# Mutating a nanobody against a Brucella/Ochrobactrum cytoplasmic protein

The surface this nanobody came to cover was a patch of beta strands and neighboring loops on a cytoplasmic protein from the Brucella/Ochrobactrum group. It was chemically mixed, with aromatic and aliphatic side chains lying among polar and charged ones.

Target sequence: MDIEKLLQEAITKPSDEVLAAAPFLDGWWIIQAGHFLRARGQVDGHPSICDPYVTTSPVMGFNVDEGWMRTRSRYYRIGSPIDLDKLRLVEAIPIQDANHMLERMRLQLRDELDAGRKNRLH

Starting nanobody: QLQLVESGGGLVQAGGSMRLSCAASGSISNDAMGWHRQAPGKQRELVAAIIGGYPIYDDSVKGRFTISRDNTKNTVYLQMNSLKVEDTAVYYCARTVFSEDSSKTYWGQGTQVTVSS

Predicted complex (target, then binder):
């Protein structure tokens, strides 16, 4: 996996062609599983999952207004996030908190890439 | 231990109503519950799903079908109104159980719904 490309994709709206081929994630919410954030929700069109609900690979970024999410494995088209006033699962992280946590995670990965690059140049 | 028992299927005339029930063994409070259907020669497709009080519907059934759950009875329901011949299918209850970093879906045996004109 090219981590540099992944970090760029995590903040960039994909092409319409990529989104048209992506699975659709609806009624979704963010959870914290160990050191990673993951999404859960109803899924349609997933290439390897037949189940109606998914827990995704680690989330790298998403944009609700533009309708996409990038996980470690793939893009998703995303519908409405679940209404946390109606969902009583303690696990759910509010969207704005998840965005801030993902921004910090991406910065840390960037720093680790830069440190690894310097080590190989010596 | 992972039993889902569907009931309520059968024969109904177009324009009629029918209610499906799915009783689960054990608590469903933290699970996603849903109904899927498979018509002859077609792939199984989502009809409706619910987690907590948050329902999701396929566009073909919006306004006609209502999913609900009763956590005290560990039962999920599908109220089907204004039934059409194209609603004819085997209807399957689905239960998705979440763990820390994964999920697993269990299926019932299915119940036949036949809508005649």
């Amino acid at each position: 996996m090219d981590i540099e490309k992944l970090l760029q994709e995590a903040i960039t709206k994909p092409s319409d062609e990529v989104l048209a081929a992506a699975p659709f994630l609806d009624g979704w919410w963010i959870i914290q599983a160990g050191h990673f954030l993951r999404a859960r929700g109803q899924v349609d069109g997933h290439p390897s999952i037949c189940d109606p609900y998914v827990t995704t690979s680690p989330v790298m970024g998403f944009n609700v207004d533009e309708g996409w999410m990038r996980t470690r494995s793939r893009y998703y088209r995303i519908g409405s996030p679940i209404d946390l006033d109606k969902l009583r699962l303690v696990e759910a992280i509010p969207i704005q908190d998840a965005n801030h946590m993902l921004e910090r995670m991406r910065l840390q990965l960037r720093d680790e890439l830069d440190a690894g690059r310097k080590n190989r140049l010596h | 231990q992972l039993q889902l028992v569907e009931s309520g299927g059968g024969l109904v005339q177009a324009g009629g109503s029918m209610r499906l029930s799915c009783a689960a063994s054990g608590s469903i409070s933290n699970d996603a519950m849903g109904w899927h259907r498979q018509a002859p020669g077609k792939q199984r497709e989502l009809v409706a799903a619910i987690i907590g009080g948050y329902p999701i519907y396929d566009d073909s059934v919006k306004g006609r079908f209502t999913i609900s759950r009763d956590n005290t009875k560990n039962t999920v329901y599908l109220q089907m109104n204004s039934l059409k011949v194209e609603d004819t299918a085997v209807y399957y209850c689905a239960r998705t159980v979440f763990s820390e970093d994964s999920s697993k879906t269990y299926w019932g045996q299915g119940t036949q719904v036949t809508v005649s004109s």

Nothing here was measured: the structures were predicted, and every judgment about binding was inferred from them. Each variant added one mutation to the best design so far and was compared with it. Residues are numbered sequentially along each chain, not by an antibody scheme, and CDR1, CDR2 and CDR3 are the nanobody's three variable loops.

Variant 1. Y54R replaced an aromatic residue in the binder's CDR2 with a long, positively charged one. The starting design had no reliable placement on the target, so the tyrosine had no contacts to assign. The variant ranked lower and was dropped. Its own placement was uncertain too, leaving no structural explanation.

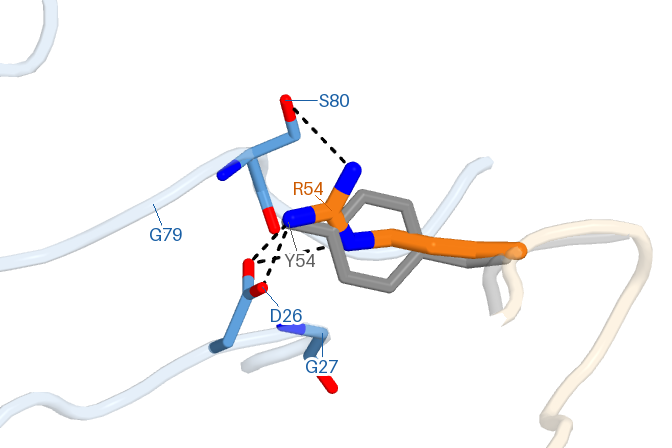
Y54R near target D26, G27, G79 and S80, with the old binder laid onto the new pose, the old side chain in gray, the new one in orange and target residues in blue. The close-ups each come from a single predicted structure, whose polar contacts are dashed; the text goes by what most predictions agree on, which may be fewer bonds.

Variant 2. S102G removed a small polar side chain, with no known partners, from CDR3 of the starting design. The mutation was predicted to be damaging, and the binding mode stayed unresolved. Glycine can make a loop more flexible, but there were no dependable contacts to test that idea against.

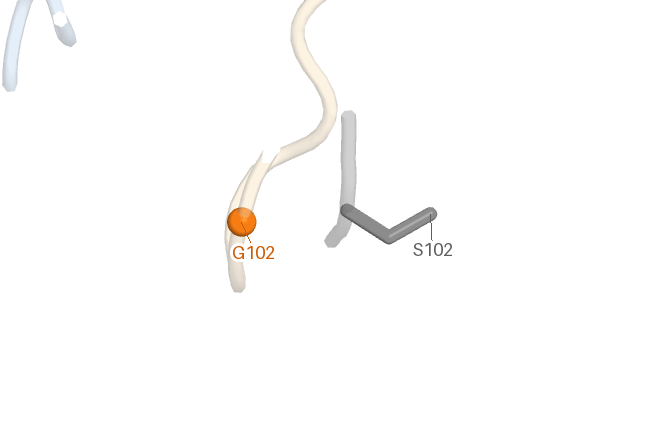
S102G, with the old binder laid onto the new pose and no target residue close enough to draw.

Variant 3. A32W put the largest aromatic side chain in place of a CDR1 alanine whose contacts were unknown. This variant was predicted to bind worse, so the alanine stayed. The added hydrophobic surface did not give the nanobody a well-defined place on the target.

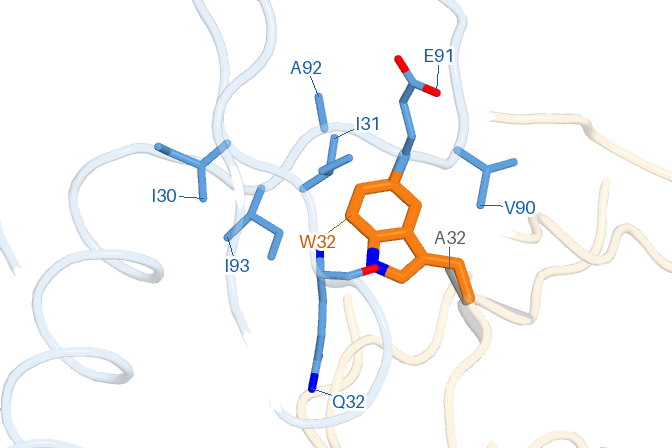
A32W near target I30 to Q32 and V90 to I93, with the old binder overlaid on the new pose.

Variant 4. Y54N exchanged the CDR2 tyrosine, still without assignable contacts, for a small neutral amide. It ranked lower than the starting design. As with arginine at this position, the modelled complex was too uncertain to show why.

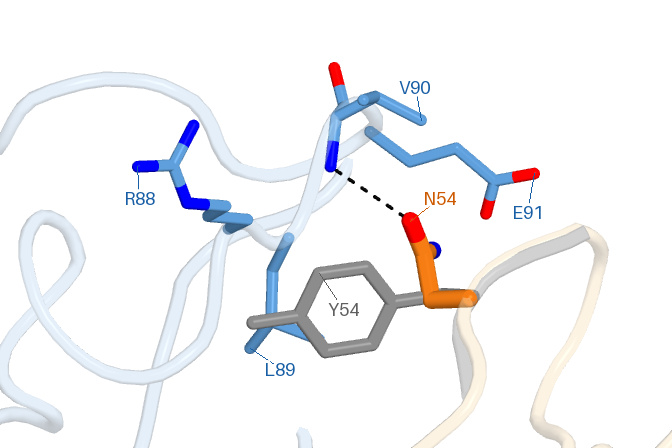
Y54N beside target R88, L89, V90 and E91, with the old binder overlaid on the new pose.

Variant 5. S99K introduced a positive charge into CDR3, at a serine with no established partner. The change was predicted to destabilize the complex and was discarded. No trustworthy pose emerged, so the loss could not be traced to any particular target residue.

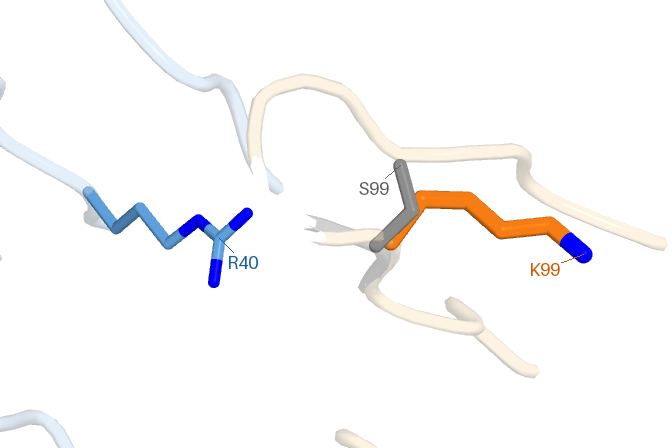
S99K shown with target R40.

Variant 6. Y54F kept the CDR2 ring and removed only its hydroxyl, again in a design whose contacts were undefined. It ranked lower, and the starting sequence remained the best design so far. The variant's orientation on the target was unsettled and offered no reason.

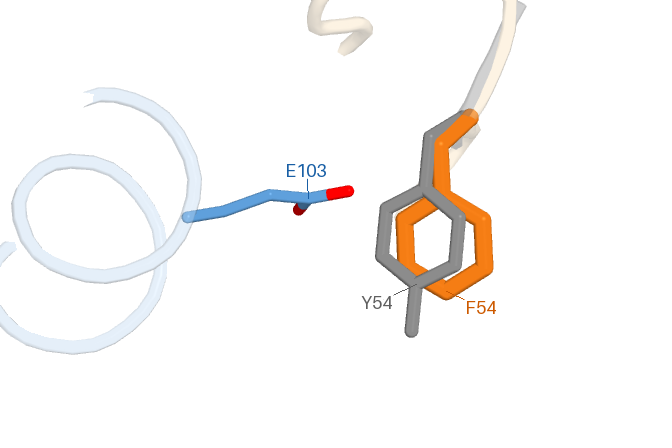
Y54F near target E103, with the old binder laid onto the new pose.

Variant 7. S103N swapped a CDR3 serine, whose surroundings were unknown, for the slightly longer asparagine. The mutation was predicted to be advantageous and was carried forward. The nanobody now had a credible pose, in which its N103 hydrogen-bonded to target D51 and T55 and to the backbone of target Y53 and T55, while also resting against that tyrosine. An amide can donate and accept hydrogen bonds at once, which probably let it fasten CDR3 to this strand of the target.

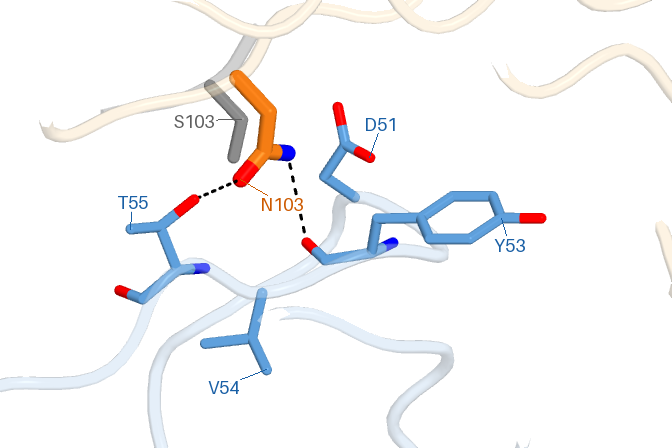
S103N among target D51, Y53, V54 and T55.

Variant 8. F98W enlarged a CDR3 ring that, in the new best design, nestled against target W29, R40 and Y53. The variant was predicted to bind much worse. It no longer had a dependable pose, suggesting that the space between two aromatic residues and an arginine fitted a phenyl ring but not the bulkier indole.

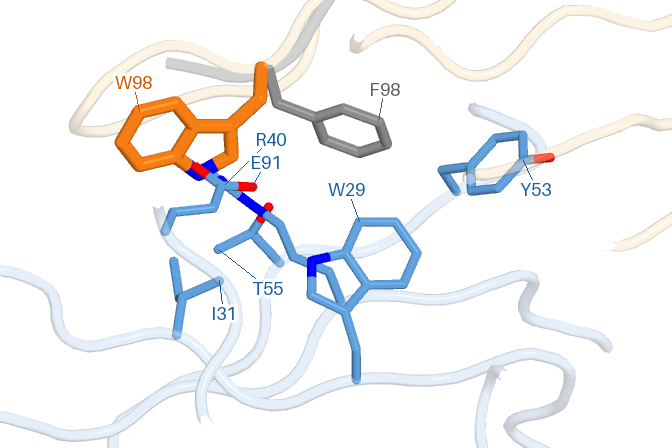
F98W laid onto the earlier design's pose, with target residues including W29, R40 and Y53.

Variant 9. N30S shortened a CDR1 residue that lay against target L89. The mutation was predicted to be tolerated, ranking about the same, and was not kept. Serine made no consistent target contact. Elsewhere, binder I51 lost touch with target I82, and binder N103 lost its hydrogen bond to target D51. These particular interactions therefore seemed to contribute little in this design.

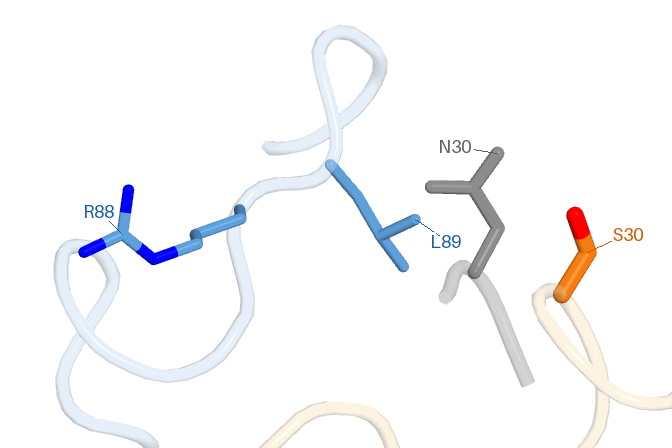
N30S beside target R88 and L89.

Variant 10. Y54I placed a branched aliphatic side chain where the CDR2 tyrosine now leaned on target I82 and D83. It ranked far lower and was dropped. The nanobody's placement became uncertain, so hydrophobic character alone was apparently no substitute for the tyrosine's shape and reach.

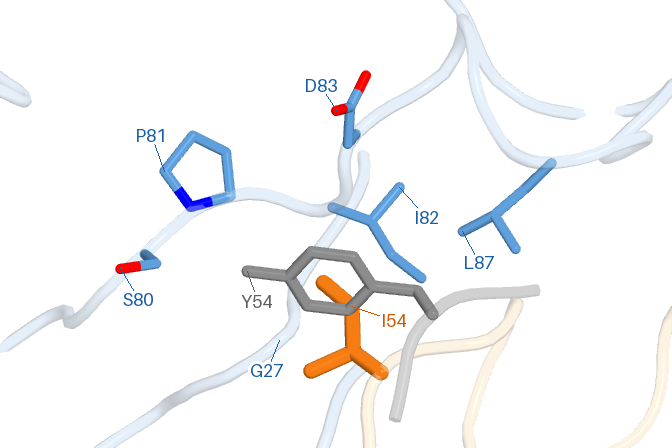
Y54I with target G27, S80 to D83 and L87.

Variant 11. K104L replaced a CDR3 lysine that only grazed target D51 with an uncharged leucine. This was predicted to be highly damaging, and the defined pose disappeared. So slight a contact did not explain so large a loss. The lysine may have supplied a longer-range attraction to the aspartate, or helped the loop hold its shape.

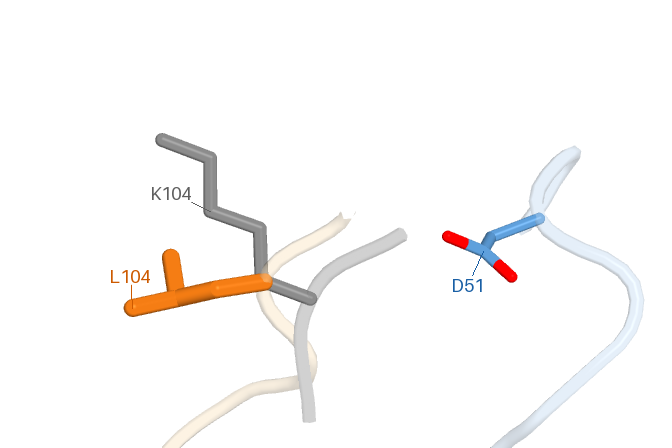
K104L next to target D51.

Variant 12. F98Y added a hydroxyl to the CDR3 ring lodged among target W29, R40 and Y53. The predicted complex was strongly destabilized, and no reliable binding mode remained. Together with the tryptophan result, this suggested a snug site with little room for extra bulk or a polar group. The design carrying only S103N was still the best so far.

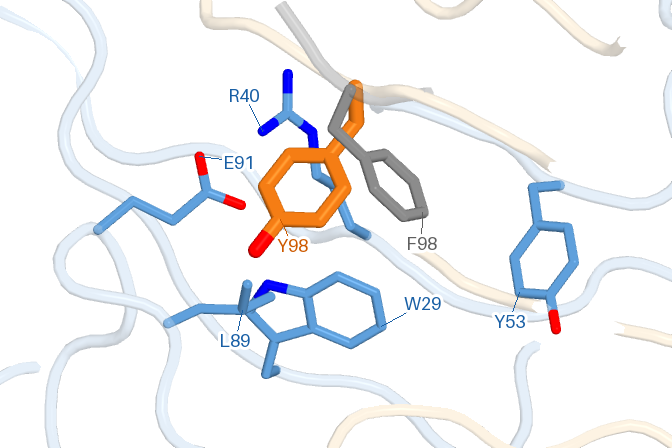
F98Y laid onto the earlier design's pose, with target W29, R40, Y53, L89 and E91.

Variant 13. D101F traded a CDR3 aspartate that touched target R38 for a hydrophobic ring. It ranked far higher and joined S103N in the best design so far. The phenylalanine kept the contact with target R38 and also reached target A33, while binder N103 gained a contact with target V54. An aspartate beside an arginine looks attractive, but the model had shown only packing between them, with no salt bridge. A ring probably covered the alanine and the arginine's hydrocarbon stem better, without the cost of stripping water from a charge.

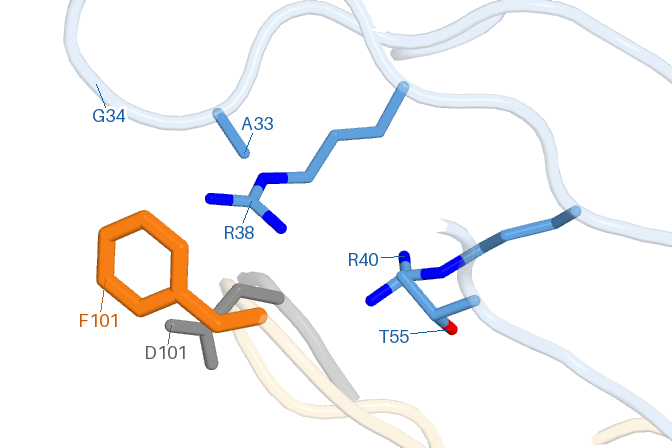
D101F with target A33, G34, R38, R40 and T55.

Variant 14. F98W was made again, this time alongside D101F, with binder F98 still contacting target W29, R40 and Y53. Predicted binding was much worse, and the pose again became unreliable. The improvement nearby in CDR3 did not rescue tryptophan, which supported the idea of a poor local fit.

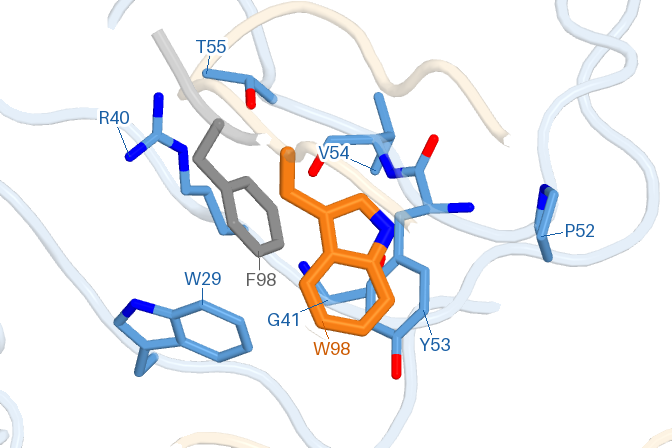
F98W overlaid on the earlier design's pose, with target W29, R40, G41 and P52 to T55.

Variant 15. G52A added a methyl group to a CDR2 glycine that just brushed target L87 and L89. The mutation was predicted to stabilize the complex and was retained. Alanine settled against both leucines, plausibly filling a small hydrophobic gap and perhaps stiffening the loop. The wider interface shifted too: binder L46 met target Q42 and binder Y54 met target G27, while binder I51 left target Y53 and binder F101 left target R38.

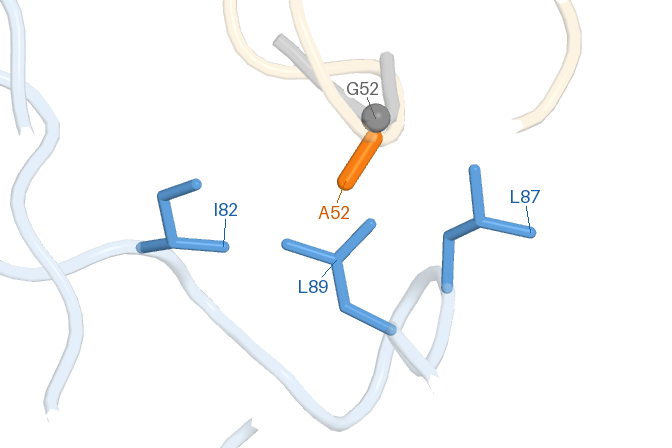
G52A near target I82, L87 and L89, with the old binder laid onto the new pose.

Variant 16. N103S restored the original CDR3 serine. The asparagine it replaced hydrogen-bonded to target D51, T55 and the backbone of Y53 and T55, and lay against target Y53 and V54. The reversion ranked lower, so asparagine stayed. Serine made only glancing contact with target D51, Y53 and T55, and was probably too short to sustain the network.

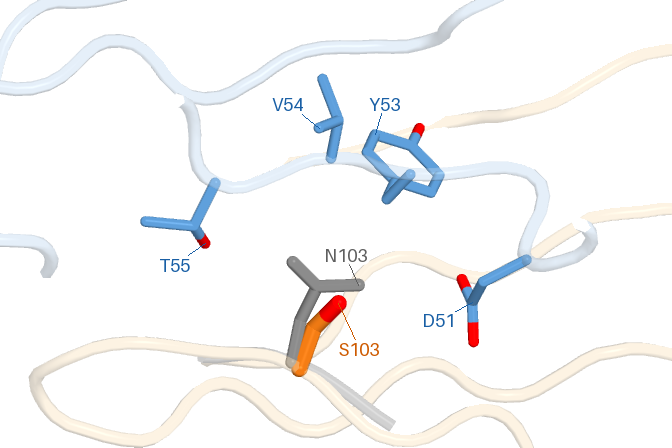
N103S among target D51, Y53, V54 and T55.

Variant 17. Y54F removed the CDR2 hydroxyl in a design where the tyrosine sat against target G27 and I82. The mutation was predicted to be severely damaging and was rejected. The variant had no well-defined pose. This pointed to a role for the hydroxyl, although the contacts did not explain it, since the tyrosine had shown no hydrogen bond to the target.

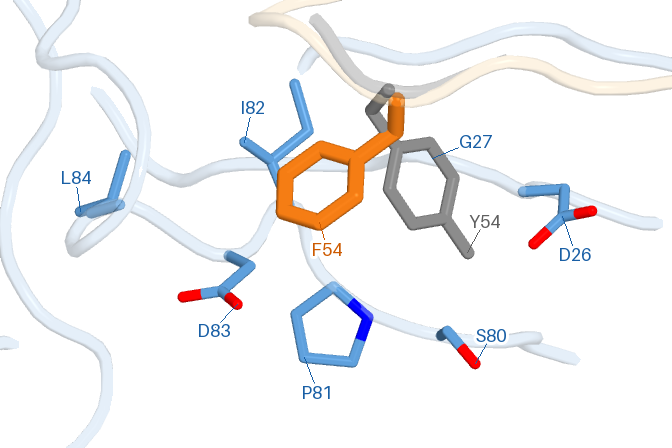
Y54F laid onto the earlier design's pose, with target D26, G27 and S80 to L84.

Variant 18. I51M replaced a branched CDR2 residue, then touching target W29 and L89, with a longer and more flexible one. The variant was predicted to bind better, and the mutation was kept. Methionine stayed against target W29 and reached target I82 in place of L89. Its unbranched chain probably adapted more easily to this hydrophobic patch.

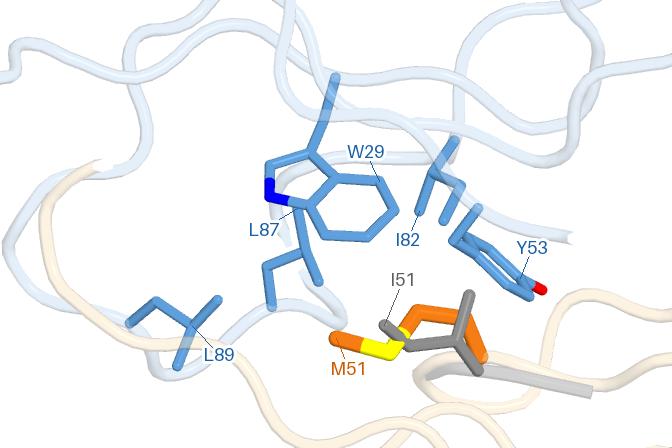
I51M with target W29, Y53, I82, L87 and L89.

## The final design

The best design overall carried I51M/G52A/D101F/S103N. It ranked far higher than the starting nanobody, and its interface was predicted with confidence.

Final sequence: QLQLVESGGGLVQAGGSMRLSCAASGSISNDAMGWHRQAPGKQRELVAAIMAGYPIYDDSVKGRFTISRDNTKNTVYLQMNSLKVEDTAVYYCARTVFSEFSNKTYWGQGTQVTVSS

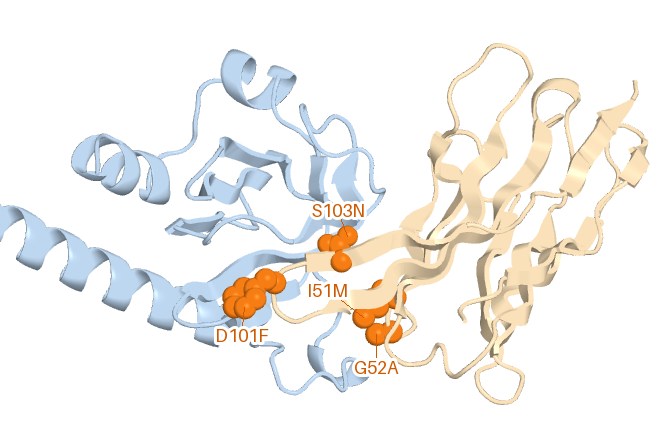
The whole final complex, with the target in pale blue, the binder in pale orange and the side chains that differ from the start as orange spheres.

## What this target wants from a binder

The predictions favored a CDR3 that combined hydrogen bonding with closely fitted rings. At binder position 103, asparagine reached target T55 and the neighboring strand backbone, and it ranked above serine in both backgrounds tested. At binder position 101, phenylalanine was strongly preferred to aspartate and ended up over target A33 and G34. Binder position 98 called for phenylalanine against target W29, R40 and Y53. Around these side chains, the backbone of binder S99, E100 and S102 hydrogen-bonded to target R40.

In CDR2, the predictions favored modest hydrophobic adjustments: a flexible methionine at binder position 51 against target W29 and I82, and a small alanine at binder position 52 against target L87. Binder Y54, lying on target G27 and I82, ranked above every replacement tried.

Other contacts completed the modelled interface. Binder A32, A49 and T96 gathered around target Y53, while binder T105 and the framework residues H36 and W107 met target P52. Binder T105 also hydrogen-bonded to target D51. Of these binder positions only 32 was mutated, before any pose was established, so their individual importance remained uncertain.

The predictions argued against enlarging binder F98, exchanging binder Y54 even for phenylalanine, and replacing binder K104 with leucine. On this surface, neither a conservative-looking substitution nor a faint contact guaranteed that a mutation would be tolerated.